Scientist: The target is an SRPBCC family protein, with this sequence: MTSQNPAAHPDVQFCLEGVGVAEPSWKTLIVTATADSPADPQDVWALWSDLGSWPSWSPLHEGAEWTGPPGFAAGATFDQTLRLGFPAGTTTDHVTVGIAESARRVSWSGDVNGVRSCHLWTFNARVGGGTRIGNTEVFDGTVIGLTKPMIAPRWRRQFQQAVDTLASRAAQARR

The starting minibinder is: SLFDFLVEPIMKLPESQIDALYRAMRQWADDRAGIDEDDLDDEQAAAREYMGALIDALEEALRRLQ

The predicted pose of the binder on its target:
Amino acid sequence: MTSQNPAAHPDVQFCLEGVGVAEPSWKTLIVTATADSPADPQDVWALWSDLGSWPSWSPLHEGAEWTGPPGFAAGATFDQTLRLGFPAGTTTDHVTVGIAESARRVSWSGDVNGVRSCHLWTFNARVGGGTRIGNTEVFDGTVIGLTKPMIAPRWRRQFQQAVDTLASRAAQARR
Amino acid sequence: SLFDFLVEPIMKLPESQIDALYRAMRQWADDRAGIDEDDLDDEQAAAREYMGALIDALEEALRRLQ
């Protein structure tokens, strides 16, 4: 309930390590969102793992495209085109997949203009059926620290909208 | 102060990034200049106050780099 120590969350700890930060600082931004879907993890994964589908459920995404052999595997790369809003506008980030465990979890990282990031998606089977979808990203860098008071509320809403829409879309597809 | 806290890390950025950020923040602030303070919630008011300090720190950083 309390977010007094959000760094205690295992997904956050994973991505803090991914950006090389032992403790969050003034220039660290942590964004996390969860949603439950009645669809099982394979059904959520079928929609999620298609990069072409991302603009249809992720409000930040204009597109995403593999820059090498397609498919989530450790070391795979893709570009994602993001609507970050003023002042950054539309930005294309080149990211490298870290962990890729089909229908369970995927992470990727980036380093763009001194801002390091780690993004972790999780698809946890719920007791009794369905999936708890997790979407966590940690950003670390001076420009993030300088701008996060203005961007963090919007990015948190957009991350939550993404998981809510994905959860709903996966449920509709299984029916 | 917030101003003093911000200037040091800004000075470590490449000058082109400082200039681009300053231009962006000025435009952001100018677009919102007419919004009545009474219409802002606490978070929005804090963001606007922060923006002012950030703009001032960016100006100082650009001055020092000349």

Every structure and effect discussed here is computed, not measured.

What does p.Leu21Val do in the binder's second helix?

Colleague: Predicted affinity is far lower. Leu21 rests against the target's Leu146, whereas the mutant cannot be placed reliably on the target. Valine is shorter and less suited to a helix, so it may lose both reach and local stability.

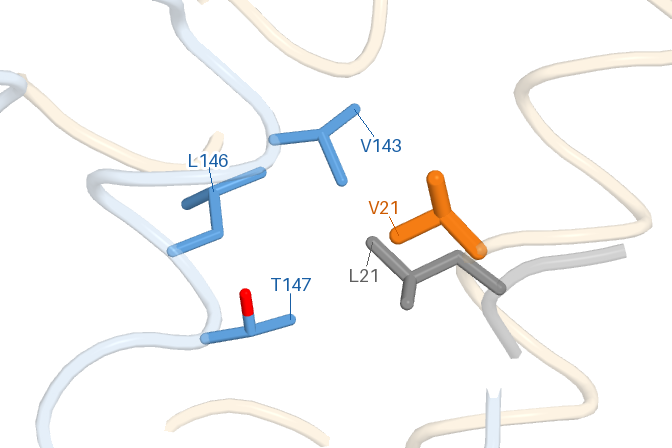
Close-up of p.Leu21Val laid onto the parent's pose, with the old side chain gray, the new one orange, and target Val143, Leu146 and Thr147 blue. Dashes in these pictures mark polar contacts in a single prediction; some don't hold up in repeat predictions, and the text doesn't count them.

Scientist: And p.Leu21Glu, at the same position?

Colleague: It also gives a large predicted loss, again with an uncertain binding mode. Glutamate is longer than valine, but burying its charge against the target's nonpolar Leu146 is probably costly. Leu21 stays.

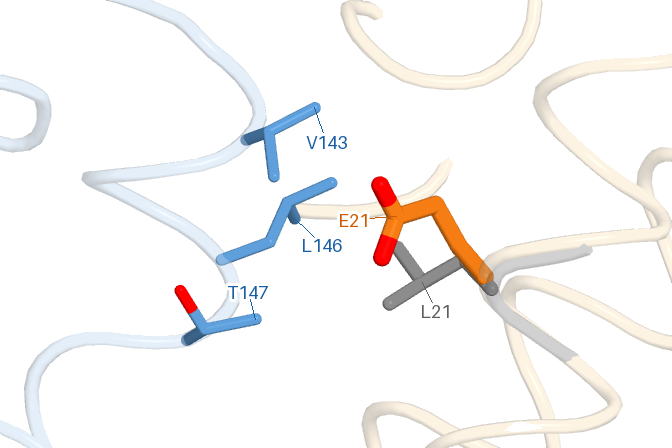
The p.Leu21Glu mutant overlaid on the parent's pose, beside target Val143, Leu146 and Thr147.

Scientist: What about p.Ala47Gln, in the third helix?

Colleague: Predicted affinity is much higher. Alanine makes no lasting contact, while glutamine lies against target Met150 and hydrogen-bonds to the backbone of Pro149 and Met150. Its amide apparently reaches polar atoms that a methyl group cannot use, outweighing the loss of binder Met25's contact with target Met150. This mutant becomes the parent sequence.

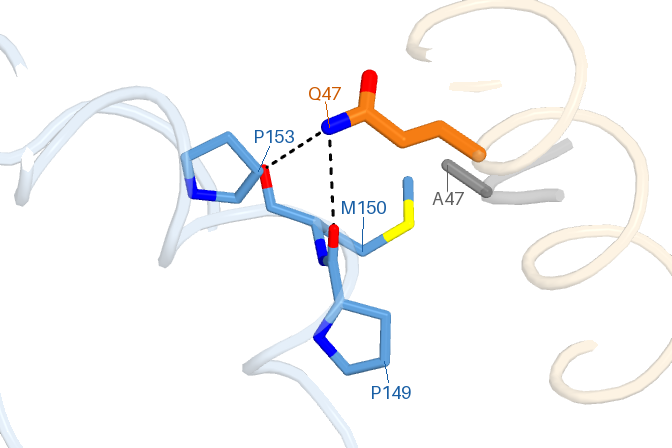
The p.Ala47Gln substitution with target Pro149, Met150 and Pro153.

Scientist: How does p.Tyr50Thr fare, one turn further along?

Colleague: It is predicted to impair binding severely. Tyr50 hydrogen-bonds to the backbone of target Leu146 and sits against Leu146, Pro149 and Met150. The mutant has no dependable bound arrangement. Threonine keeps a hydroxyl, but is probably too short to deliver it or replace the ring's packing.

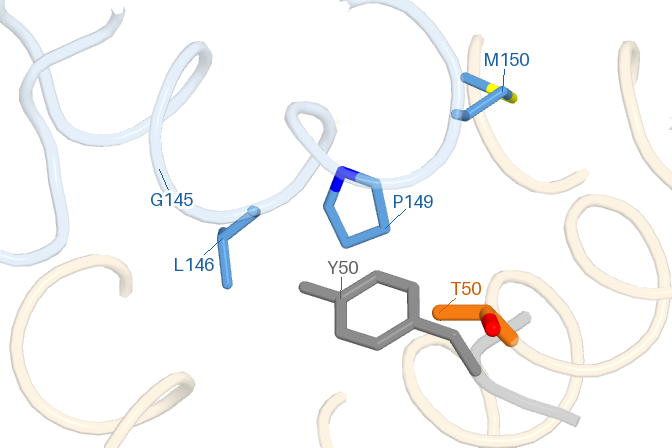
The p.Tyr50Thr substitution with target Gly145, Leu146, Pro149 and Met150.

Scientist: And p.Ala53His, also in the third helix?

Colleague: That is predicted to be helpful, and it joins the parent sequence. Neither side chain consistently touches the target, and binder Tyr50 loses its packing against target Leu146, so the contacts don't explain the gain.

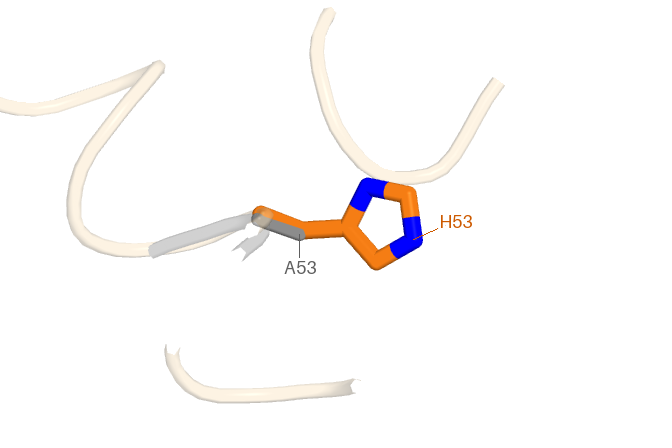
The p.Ala53His substitution, with no target residue near enough to draw.

Scientist: What happens on going back to alanine with p.Gln47Ala?

Colleague: There is a large predicted loss. The hydrogen bonds to the target's Pro149 and Met150 backbone disappear, along with the packing against Met150. Gln47 therefore still matters with His53 present, and it is kept.

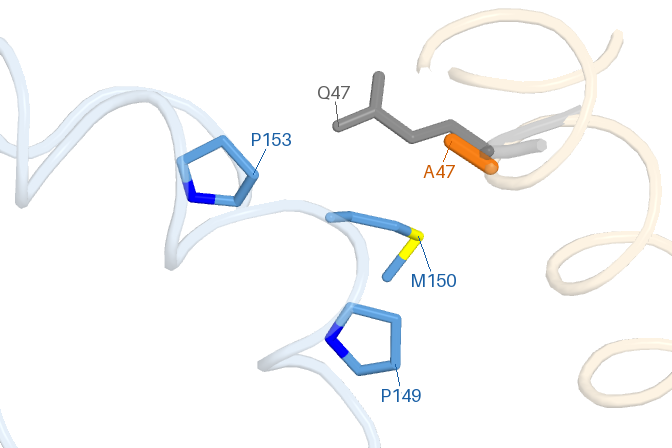
The p.Gln47Ala substitution with target Pro149, Met150 and Pro153.

Scientist: What does p.Leu13Tyr do, in the loop after the first helix?

Colleague: It is predicted to be very harmful. Leucine touches target Thr142 and Val143, but tyrosine retains only Thr142, and binder Phe5 loses its contact with target Trp26. The larger ring may fit poorly and shift the neighbouring helix.

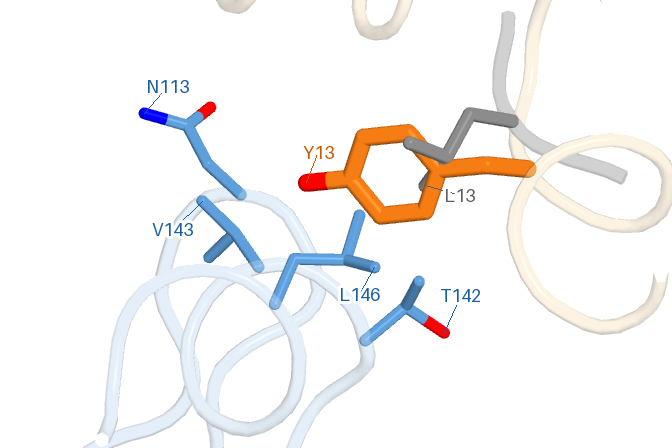
The p.Leu13Tyr substitution with target Asn113, Thr142, Val143 and Leu146.

Scientist: How about p.Met51Phe, in the third helix?

Colleague: Predicted affinity is far lower. Methionine spans target Phe86 and Met150, while phenylalanine meets only Met150. Binder Glu43 also loses contact with target Pro153, and binder Gln47 loses its hydrogen bond to target Pro149 and its packing against Met150. A rigid ring seems to unsettle this helix where a flexible chain fits.

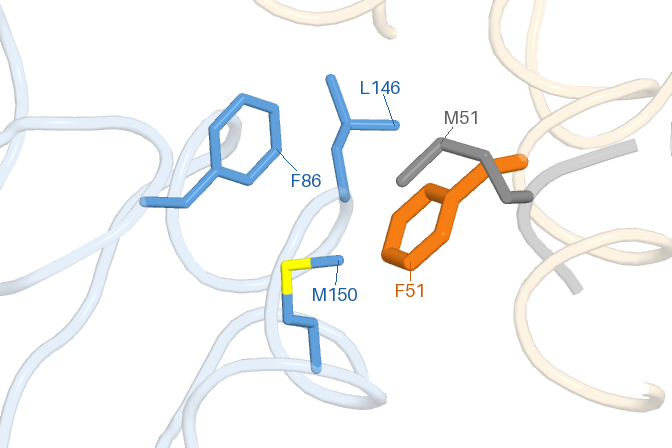
The p.Met51Phe substitution with target Phe86, Leu146 and Met150.

Scientist: And a different polar side chain, with p.Gln47Ser?

Colleague: The predicted loss is large. Serine only grazes target Pro149 and Met150, without glutamine's hydrogen bonds. Taken with the alanine result, this suggests that the position needs length as well as polarity.

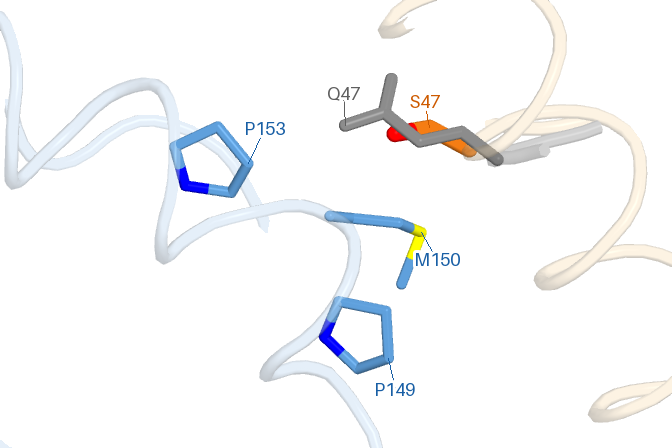
The p.Gln47Ser substitution with target Pro149, Met150 and Pro153.

Scientist: What is the effect of p.Pro9Tyr, in the first helix?

Colleague: It is predicted to impair binding. Both residues lie against target Trp26, so the contacts give no clear reason. Proline's compact shape or constrained backbone may matter.

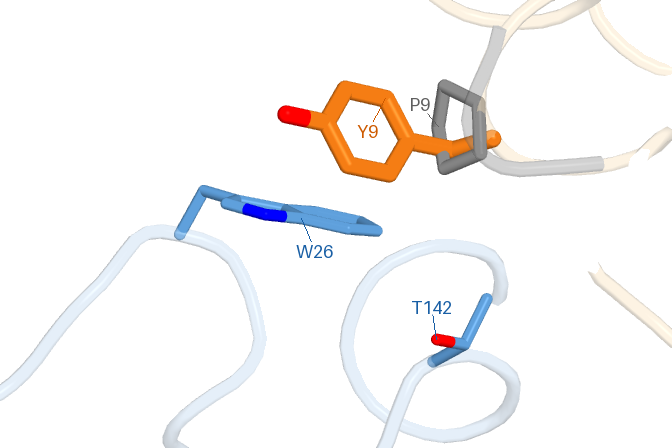
The p.Pro9Tyr substitution with target Trp26 and Thr142.

Scientist: And p.Trp28Tyr, in the second helix?

Colleague: It is predicted to be harmless, with no real gain. Tyrosine keeps tryptophan's contacts with target Phe86 and Met150, so a smaller ring appears sufficient. Binder Ala24, Met25 and Tyr50 pick up contacts with target Pro87, Met150 and Leu146, respectively, but the parent sequence keeps Trp28.

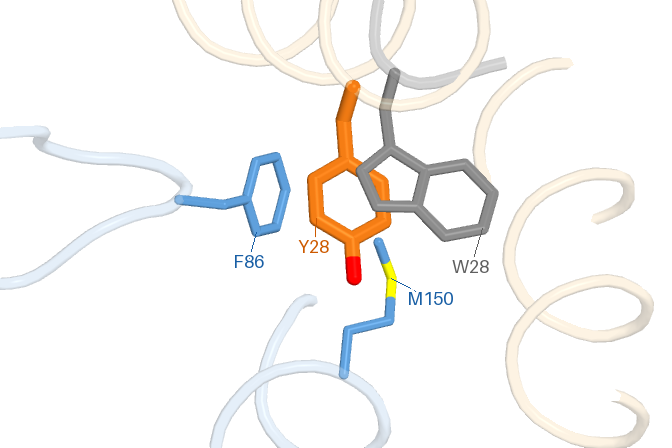
The p.Trp28Tyr substitution with target Phe86 and Met150.

Scientist: What about a nonaromatic residue there, with p.Trp28Met?

Colleague: Predicted affinity is about the same. Methionine holds on to target Phe86 but not Met150, and binder Ala24 again gains contact with target Pro87. Some nonpolar bulk beside Phe86 may be enough. The parent sequence is unchanged.

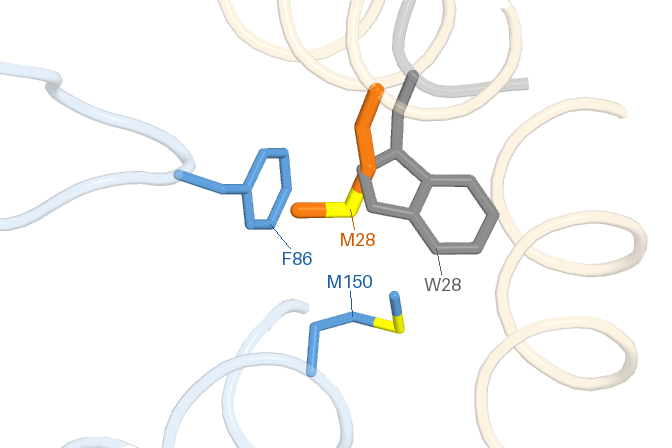
The p.Trp28Met substitution with target Phe86 and Met150.

Scientist: How does p.Tyr50Arg fare, in the third helix?

Colleague: It is predicted to be strongly harmful. In this parent sequence, Tyr50 hydrogen-bonds to the target's Leu146 backbone and leans on Pro149; with arginine, the binder's placement becomes uncertain. Arginine offers length and hydrogen-bond donors, but its flexible, charged chain is probably a poor substitute for a ring on this nonpolar patch.

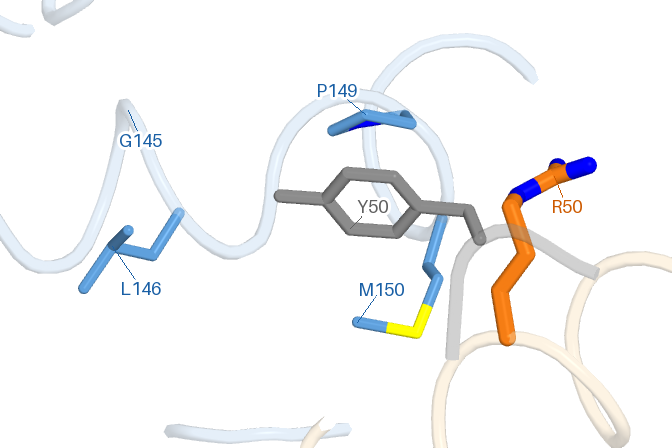
The p.Tyr50Arg substitution with target Gly145, Leu146, Pro149 and Met150.

Scientist: Back in the loop, what does p.Leu13Val do?

Colleague: Predicted affinity is lower, though the drop is smaller than with tyrosine. Valine likewise keeps target Thr142 and loses Val143. Since both a larger and a smaller residue lose that contact, leucine's shape seems to be the closer match.

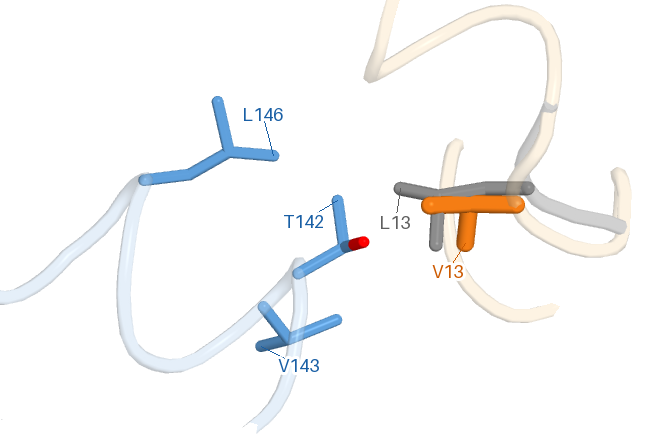
The p.Leu13Val substitution with target Thr142, Val143 and Leu146.

Scientist: And p.Pro9Gly, in the first helix?

Colleague: That brings a predicted loss. Proline sits against target Trp26, whereas glycine only brushes Trp26 and Thr142. Glycine and tyrosine both lack proline's small, rigid ring, which could account for both results.

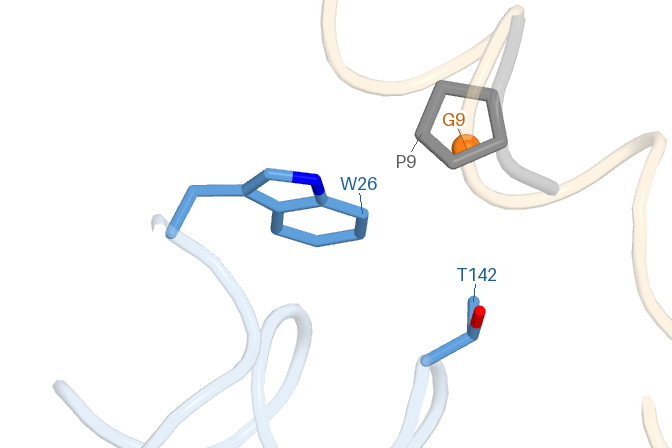
The p.Pro9Gly substitution with target Trp26 and Thr142.

Scientist: What about p.Phe5Ile, one turn earlier?

Colleague: It is predicted to be harmful. Phenylalanine meets target Trp26, while isoleucine makes no persistent contact. Hydrophobicity alone seems insufficient, and the aromatic ring's reach and flat face probably count. Phe5 stays.

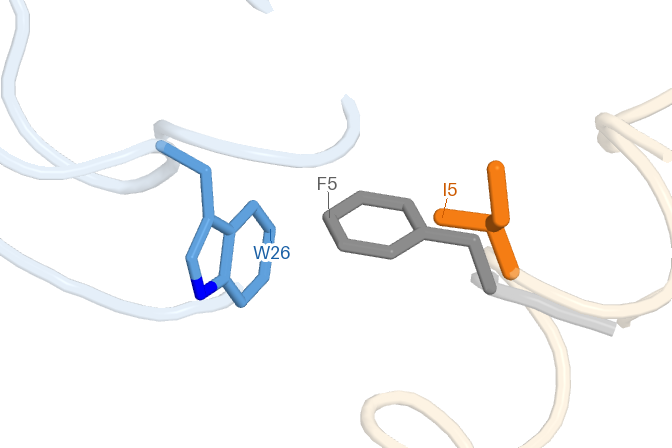
The p.Phe5Ile substitution with target Trp26.

Scientist: And p.Met25Ser, in the second helix?

Colleague: It is predicted to improve binding and is carried forward. Methionine contacts target Phe86 and Pro87, while serine just skims Phe86. However, binder Leu21 and Ala24 now reach target Pro87, although binder Leu54 loses target Leu146. Removing bulk may let the helix settle against that target loop.

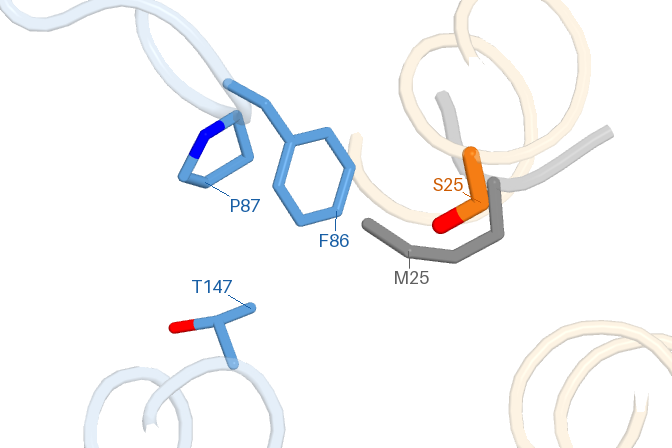
The p.Met25Ser substitution with target Phe86, Pro87 and Thr147.

Scientist: Which design ranks highest overall?

Colleague: The one carrying p.Met25Ser + p.Ala47Gln + p.Ala53His. Its predicted affinity is far higher than the starting design's, and its interface is modelled with confidence. Its sequence is: SLFDFLVEPIMKLPESQIDALYRASRQWADDRAGIDEDDLDDEQAAQREYMGHLIDALEEALRRLQ

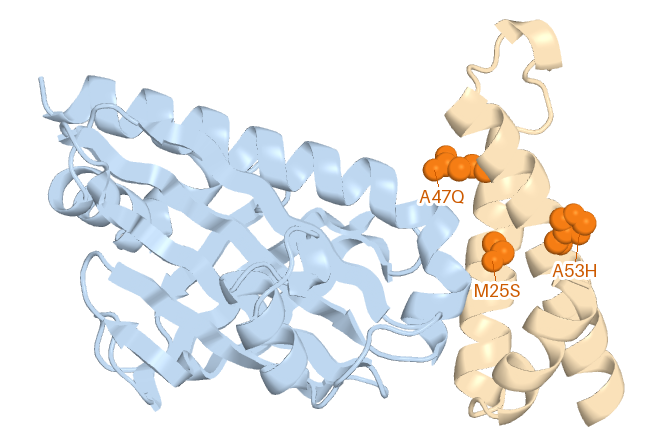
The whole final complex, with the target pale blue, the binder pale orange, and the side chains of p.Met25Ser + p.Ala47Gln + p.Ala53His as orange spheres.

Scientist: So what does this target want from a binder?

Colleague: The predictions favor closely fitted nonpolar packing along the target's helical stretch from Thr142 to Met150, together with hydrogen bonds to its backbone. On the binder, that means leucines at 13 and 21, a flexible methionine at 51, and Gln47 and Tyr50 to supply those bonds. Binder Glu43 also forms a salt bridge with target Arg157 in the final model, though no mutant tests it.

Against target Trp26, they favor the binder's aromatic Phe5 and compact Pro9. Near the target's Phe86 and Pro87 loop, binder position 28 accepts tryptophan, tyrosine or methionine, and serine is preferred to methionine at 25. Histidine is favored at 53 without an evident contact.

The things to avoid, by these predictions, are shortening the side chains at 13, 21, 47 or 50, placing glutamate at 21 or arginine at 50, adding aromatic rings at 9, 13 or 51, and removing the rings at 5 or 9.